# Swapping side chains in a nanobody against ribosomal protein bS6

The target was the small ribosomal subunit protein bS6 from *Rickettsia prowazekii*: MSFYESVFIIRQDVSLNDIDKIVDDFTKIIKDNNGTIIKKEYWGLRTLAYKIGNNKKGHYYFLGIDITSNVKEELERKMKLNENIIRFLTIKADSISSEPSPILKNQSTENTPVIDVTINN

The starting binder was this nanobody: EVQLVESGGGLVQAGGSLRLFCAASGFSSIFLLTAWLRQAPGKRREWVAYIQNDGSTNYADSVRDRFTISRDNAKNTVSLQMNSLKPEDTAIYFCAASNVMYTRRGRRSDPLQHWGQGTQVTVSS

Predicted structure:
Amino acid sequence: MSFYESVFIIRQDVSLNDIDKIVDDFTKIIKDNNGTIIKKEYWGLRTLAYKIGNNKKGHYYFLGIDITSNVKEELERKMKLNENIIRFLTIKADSISSEPSPILKNQSTENTPVIDVTINN
Amino acid sequence: EVQLVESGGGLVQAGGSLRLFCAASGFSSIFLLTAWLRQAPGKRREWVAYIQNDGSTNYADSVRDRFTISRDNAKNTVSLQMNSLKPEDTAIYFCAASNVMYTRRGRRSDPLQHWGQGTQVTVSS
């Protein structure tokens, strides 16, 4: 098991509800294969550094995960086959930070309350 | 820039019902978690209920079975139905949201990054 950071970009024209379903499919692959999702972040609809096909923007999503290399390969295979995923990158990481990614930090304030829950079972 | 706006607060008699609404605007209208919190005079802010993007919900013990949180994706709103209200439910109610979910060693810690200004709920005896 190793830590990975995976960023993927979803087509601009996918509805918000369908984005949730796409992400749930990917997280299901991870959970079904004894992996752990440590961090999940939605970075918003953002302008692409360059056009990919006819897309000028995309929905950026981040997963910080603890998985085997076999699960990483299966996850990437599913991303390649999904017509709504225009780009993805998964890299090995030494750890998954508990802090929100820098792209989201201007949305946080000091002393912000957190929802702390124990994950049962 | 995300903005959250609460509405639906007011004065209600004990035993009555009230429905609060939270509307979101901005470039990112997807939240991994949306929550209601409340703060009574002289007390710390406490969470009341939350709903995740997969539809799952959770409630503080003090409001379980009386309050219902729900999401309307078509209107991009989250609401809190409050039934059987008690004077101790009197507080300012805040809508908050997060685009970050963090889980480590069986604990989930979701920082609430976006906040509304709050709506007053007053329950008279």
């Amino acid at each position: 098991m190793s830590f990975y950071e995976s960023v993927f970009i979803i087509r601009q024209d996918v509805s918000l509800n369908d984005i949730d379903k796409i992400v749930d499919d990917f997280t299901k692959i991870i959970k079904d294969n004894n992996g752990t999702i440590i961090k999940k972040e939605y970075w918003g609809l953002r302008t692409l550094a360059y056009k990919i096909g006819n897309n000028k923007k995309g929905h950026y999503y981040f997963l910080g995960i603890d998985i085997t290399s076999n699960v990483k390969e299966e996850l990437e295979r599913k991303m390649k086959l999904n017509e709504n995923i225009i780009r993805f990158l998964t890299i090995k990481a030494d750890s998954i930070s508990s802090e929100p990614s820098p792209i989201l930090k201007n949305q946080s304030t000091e002393n912000t309350p957190v929802i702390d829950v124990t994950i049962n079972n | 820039e995300v903005q959250l706006v609460e509405s639906g607060g007011g004065l209600v008699q004990a035993g009555g019902s009230l429905r609060l609404f939270c509307a979101a605007s901005g470039f990112s209208s997807i939240f991994l978690l949306t929550a209601w919190l409340r703060q009574a005079p002289g007390k710390r802010r406490e969470w009341v209920a939350y709903i995740q993007n997969d539809g799952s919900t959770n409630y503080a013990d003090s409001v379980r079975d009386r309050f219902t949180i729900s999401r309307d994706n078509a209107k991009n709103t989250v609401s809190l139905q409050m039934n059987s209200l008690k004077p101790e439910d009197t507080a300012i109610y805040f809508c908050a949201a997060s685009n970050v979910m963090y889980t480590r060693r069986g604990r989930r810690s979701d920082p609430l990054q976006h906040w509304g200004q709050g709506t007053q709920v007053t329950v008279s005896s």

The modelled site spanned a target helix around L16 to D20, a strand from I38 to Y42, and the tail from P113 to I119. The nanobody's CDR1 loop met the helix, while its long CDR3 loop ran along the strand and tail. Numbering is sequential along each chain and follows no antibody scheme.

All structures and binding effects here are computed, and only experiments could confirm them. Each mutant was built from and compared with the best design so far, called the parent.

## L32N/Y50L/G106L

The binder's L32, in CDR1, rested against target residues K40, E41 and Y61. Y50, in CDR2, touched the target's I115, and G106, in CDR3, made a backbone hydrogen bond with its I119.

As I read the prediction, this trio was a loss for binding, and the parent stayed. The mutant could not be placed reliably on the target. A polar asparagine, a missing ring or the loss of glycine's flexibility could each have hurt.

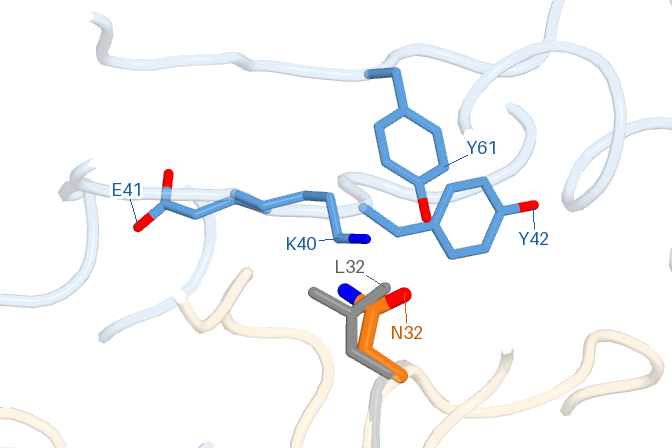
L32N overlaid on the parent's pose, with the old side chain gray, the new one orange and target residues K40, E41, Y42 and Y61 blue. Dashes in these pictures mark polar contacts in a single prediction; the text follows the consensus of the predictions, so the two can differ.

## F27I/Y102W/R108F

F27, in CDR1, grazed the target's G44 and Q107. In CDR3, Y102 lay against target I38, K39, S97 and S98, while R108 paired backbones with target V117 and touched I119.

Relative to the parent, these swaps made the predicted interaction weaker and were dropped. No trustworthy arrangement emerged to show which was responsible.

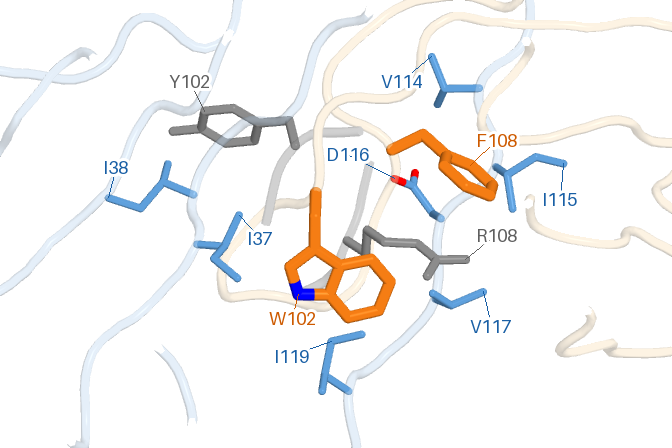
Y102W and R108F overlaid on the parent's pose, near target I37, I38, V114 to V117 and I119.

## I30F/D110Y

I30, in CDR1, sat among the target's L16, I19 and Y42. D110, in CDR3, shared a backbone hydrogen bond with target I115.

The bottom line on this pair was improved predicted binding, and the mutant became the parent. F30 met target L16, D20, Y42 and Y61, while Y110 kept the backbone bond and added contact with target V117. A ring plausibly suited that valine better than a charge did, though either swap could have supplied the gain.

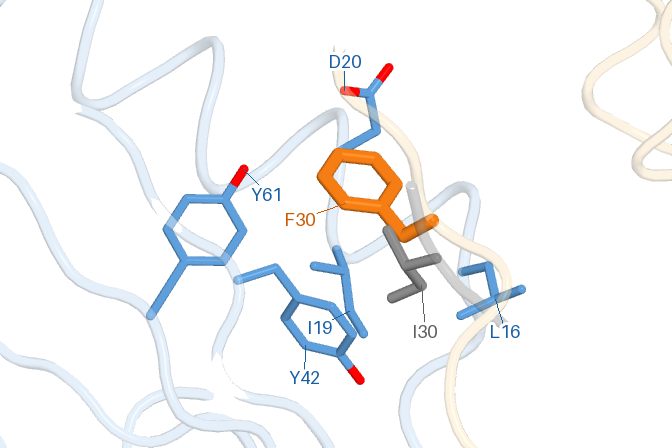
I30F beside target L16, I19, D20, Y42 and Y61.

## S29F/R107Y/L112I

S29, in CDR1, skimmed the target's L16, and R107, in CDR3, skimmed its D116 to T118. The binder's L112 bonded to the backbone of target P113 and nestled against P113 and I115.

The model suggested that these swaps left affinity far lower than before, so none was kept. The complex was too uncertain to reveal why.

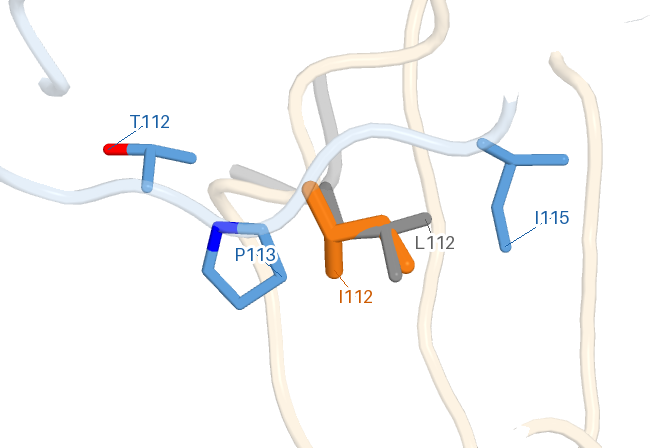
L112I overlaid on the parent's pose, with target T112, P113 and I115.

## R108Y

The binder's R108 held its backbone bond to target V117, but its positive charge sat close to that of target K31.

With R108Y, binding was expected to be better, and the swap was carried forward. Y108 preserved the bond and leaned on target I119, while the binder's R107 gained contact with target D116. The likely benefit was trading charge repulsion for a ring against a hydrophobic side chain.

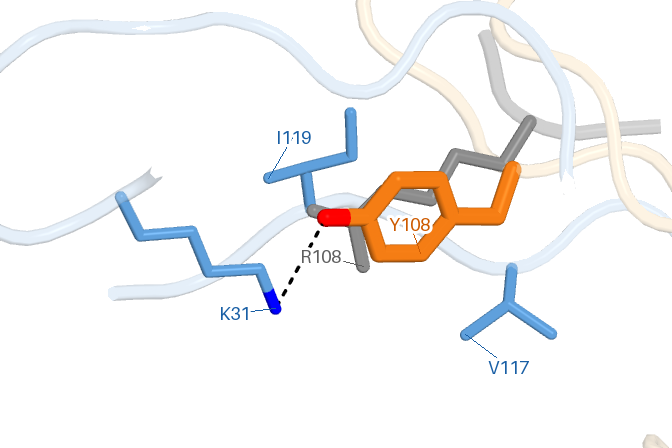
R108Y with target K31, V117 and I119.

## M101F

M101, in CDR3, lay against the target's K40 and hydrogen-bonded to it backbone to backbone.

The way I see it, M101F was a large predicted loss for binding, and the parent stood. No dependable placement was found. Perhaps a rigid ring fitted less easily than flexible methionine among these particular neighbours.

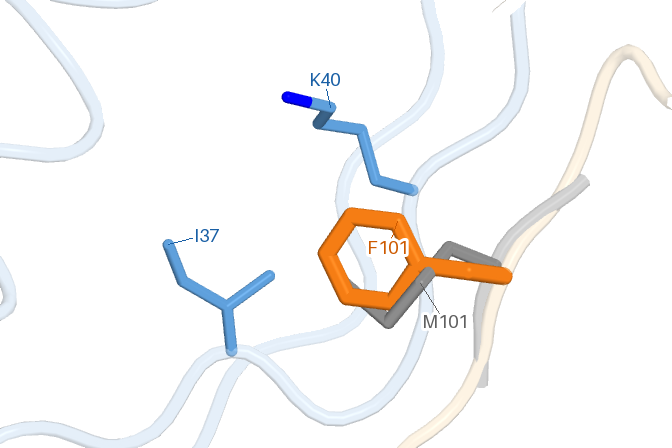
M101F next to target I37 and K40.

## M101I/Y108R

These swaps replaced the methionine against target K40 and the tyrosine beside target V117 and I119.

Compared with the parent, the computed interaction became far weaker, and both were discarded. The new contacts were unclear. Arginine may have revived the repulsion with target K31, but isoleucine's share could not be separated out.

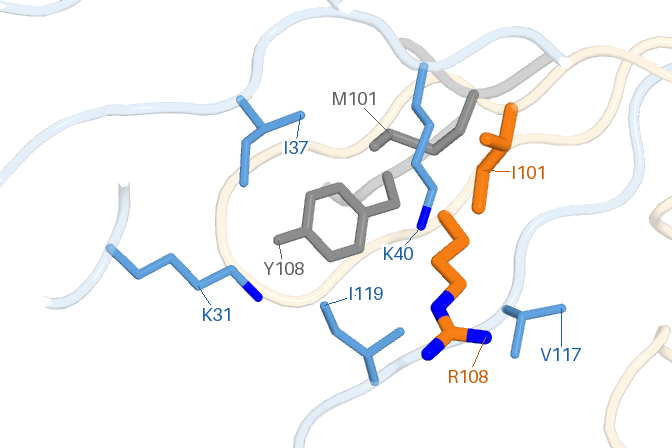
M101I and Y108R with target K31, I37, K40, V117 and I119.

## G106K

The binder's G106 reached target I119 through a backbone hydrogen bond.

The verdict on G106K was that predicted binding was essentially unaffected, so glycine stayed. Lysine made the same bond and added no contact of its own, suggesting that the backbone did the work here.

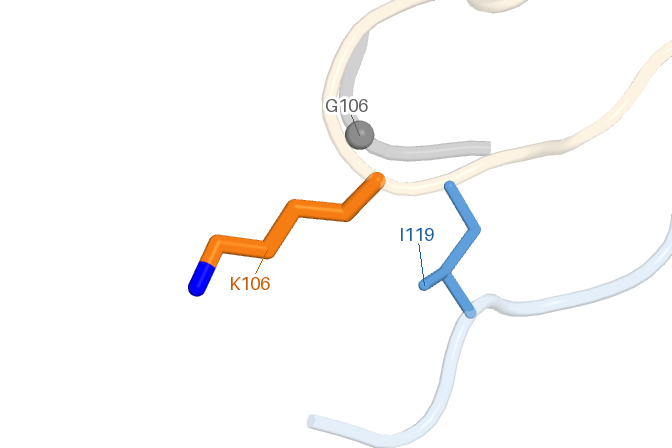
G106K beside target I119.

## F30I

In the current parent, the binder's F30 only brushed target L16 and D20. This swap restored the starting residue.

The model put affinity higher than before, making this mutant the parent. I30 settled against target L16, I19, Y42 and Y61, so the compact, branched side chain probably fitted that hydrophobic patch better. In hindsight, D110Y looked the likelier source of the gain from I30F/D110Y.

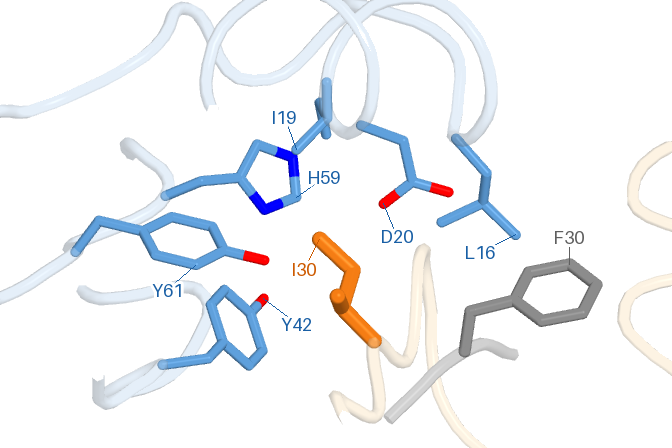
F30I among target L16, I19, D20, Y42, H59 and Y61.

## L112V

L112, in CDR3, touched target P113 and I115 and paired backbones with P113.

With valine there, binding was predicted to be poorer, and leucine was retained. V112 kept the same partners, but the binder's framework lost two contacts, W47 with target I115 and N73 with target N17. The shorter side chain may have filled the space against the tail less snugly.

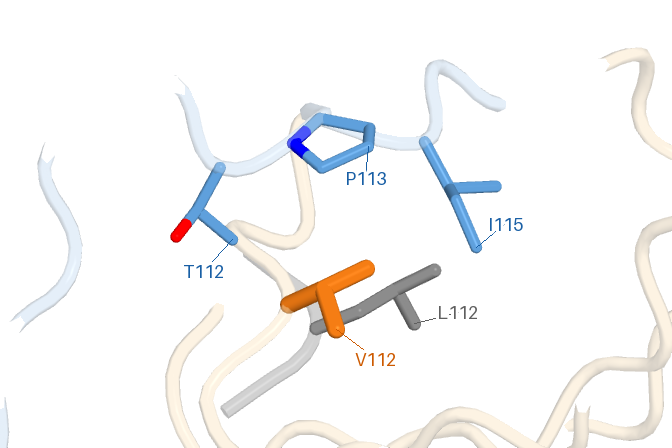
L112V with target T112, P113 and I115.

## M101F/Y102V/Q113H

All three positions lay in CDR3. M101 touched the target's K40, Y102 touched its K39 and S98, and Q113 only just reached its P100, Q107 and T112.

By my reading, the combination was a predicted gain for binding, and all three swaps went forward. F101 added target I37, and V102 kept tyrosine's partners. H113 pressed against target Q107 and T112 and hydrogen-bonded to the S108 backbone. Elsewhere, the binder's R71 formed a salt bridge with target D20, and its H114 bonded to target Q107.

Since M101F alone had fared badly, its companions apparently compensated, perhaps through extra room beside valine or histidine's added contacts.

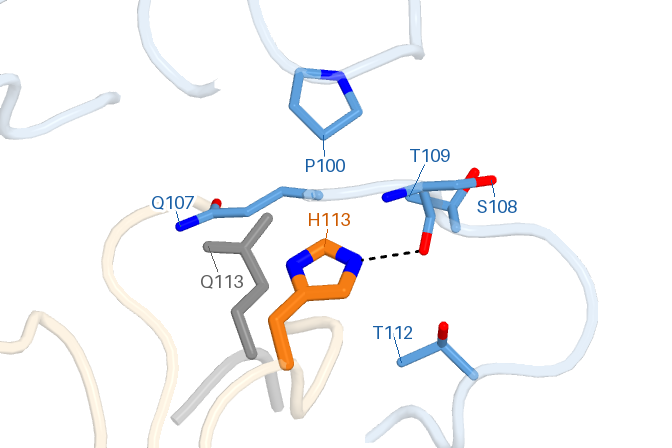
Q113H near target P100, Q107, S108, T109 and T112.

## F27L/R107T

The binder's F27 made glancing contact with target L45, and its R107 lay along target D116 and V117.

Against the parent, this pair made the modelled interaction far weaker and was rejected. L27 reached target L16, while T107 touched target D116 and hydrogen-bonded to T118. Although other contacts appeared too, the binder's R71 lost its salt bridge to target D20, and its N73 lost a hydrogen bond to target N17. Those losses, or removing a positive charge beside D116, may have outweighed the additions.

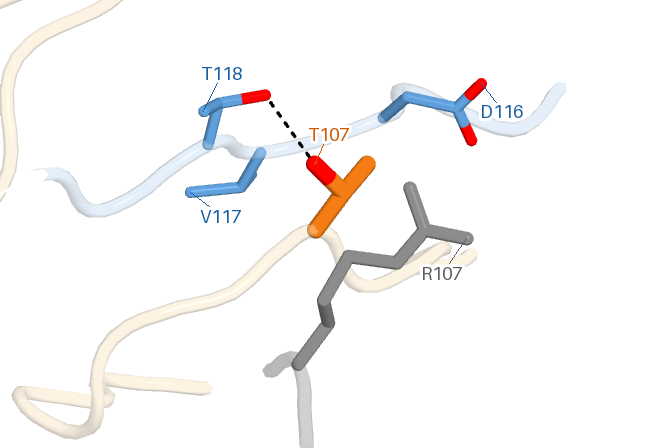
R107T with target D116, V117 and T118, with the parent overlaid on the mutant's pose.

## F101Y

The binder's F101 touched target I37 and K40 and held the backbone bond to K40.

The upshot of F101Y was poorer computed binding, leaving the parent in place. Tyrosine made the same contacts, so they did not explain the drop. Its hydroxyl may have lacked a polar partner.

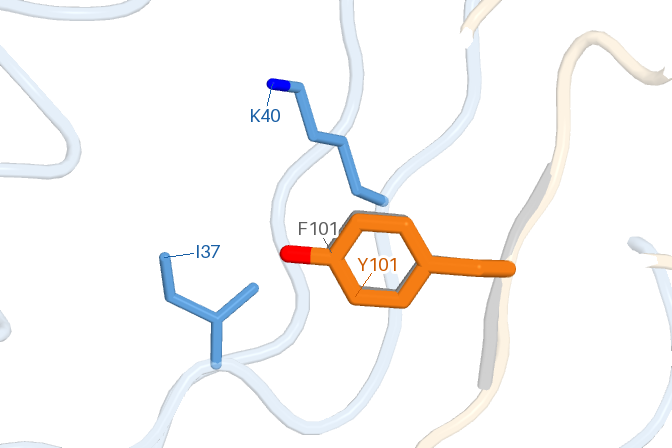
F101Y beside target I37 and K40.

## F101M

This swap returned the binder's ring against target I37 and K40 to the original methionine.

The model indicated that F101M left affinity higher than before, and it was adopted. M101 gave up I37 but kept both the contact and the backbone bond with K40. An adaptable chain apparently mattered more here than touching an extra residue.

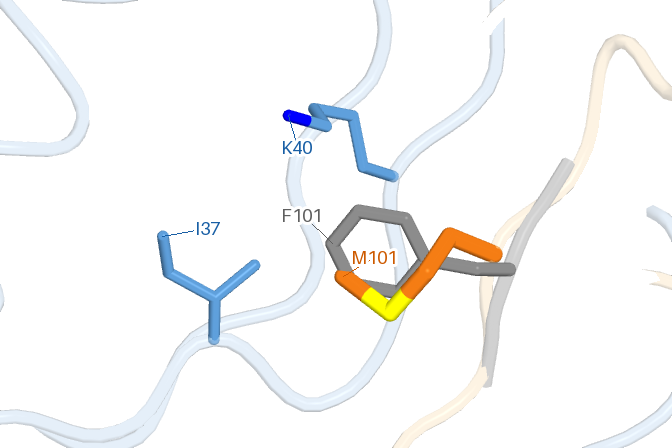
F101M beside target I37 and K40.

## Y50W/N99F

Y50, in CDR2, covered target I115 and V117. N99, in CDR3, paired backbones with target Y42.

With both swaps made, binding was expected to be poorer, so neither was kept. W50 held the same partners, and F99 added side-chain contact with Y42, but the binder's W47 lost touch with target I115. The bulkier residues may have crowded their neighbours.

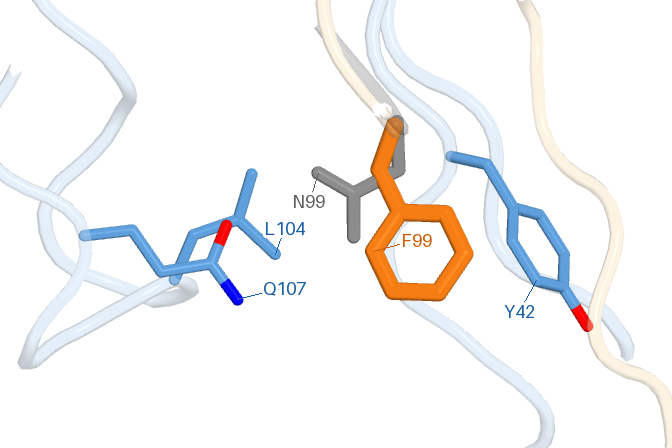
N99F with target Y42, L104 and Q107.

## S109M/H113T

In CDR3, S109 hydrogen-bonded to target D116. H113 sat against target Q107, S108 and T112, bonding to the S108 backbone.

To my eye, this pair was a predicted loss for binding, and the parent remained. M109 touched target V114 and D116, while T113 touched only target N106. Both hydrogen bonds vanished, as did the salt bridge from binder R71 to target D20, which together probably accounted for the decline.

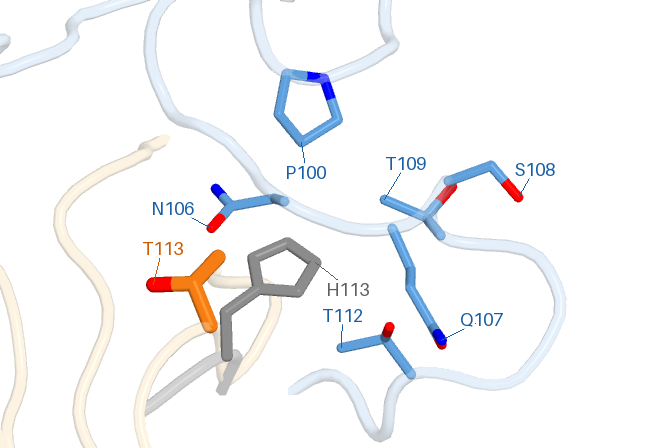
H113T near target P100, N106 to T109, and T112.

## Y102V/R108Y/D110Y/Q113H

The best design overall came from the F101M step and carried these four swaps. Its interface was modelled with confidence, and its predicted binding was far better than the start's.

Its sequence was: EVQLVESGGGLVQAGGSLRLFCAASGFSSIFLLTAWLRQAPGKRREWVAYIQNDGSTNYADSVRDRFTISRDNAKNTVSLQMNSLKPEDTAIYFCAASNVMVTRRGRYSYPLHHWGQGTQVTVSS

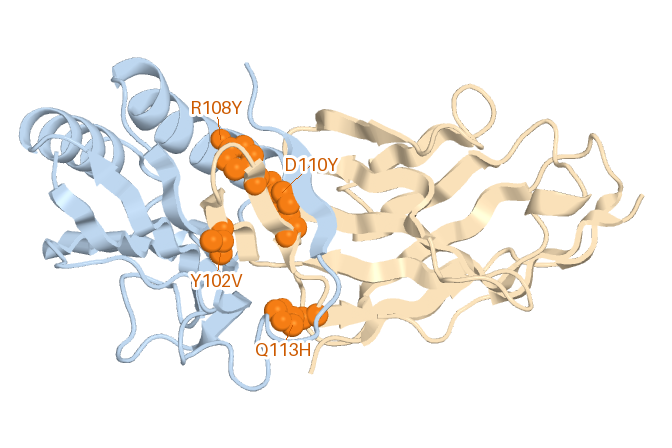
The final complex, with the target pale blue, the binder pale orange and the side chains that differ from the start as orange spheres.

## What this target wants from a binder

The predictions favored a CDR3 that paired backbones with two stretches of bS6. Binder positions 99, 101 and 103 followed the target's I38 to Y42 strand, while 106, 108, 110 and 112 followed its tail.

Around that scaffold, they favored well-fitted nonpolar surfaces on the binder: isoleucine at 30, flexible methionine at 101, leucine at 112, and tyrosines at 108 and 110 against target I119 and V117. Polar contacts completed the interface, with binder R107 and S109 at target D116, binder R71 at target D20, and binder H113 at the target's S108 backbone. The support for V102, Y110 and H113 came only from combined swaps.

The predictions argued against a positive charge at binder position 108, aromatic rings at 101, phenylalanine at 30 and shortening 112 to valine. They also disfavored the combinations that replaced R107 or S109, or enlarged 50 and 99 together, even when new contacts appeared.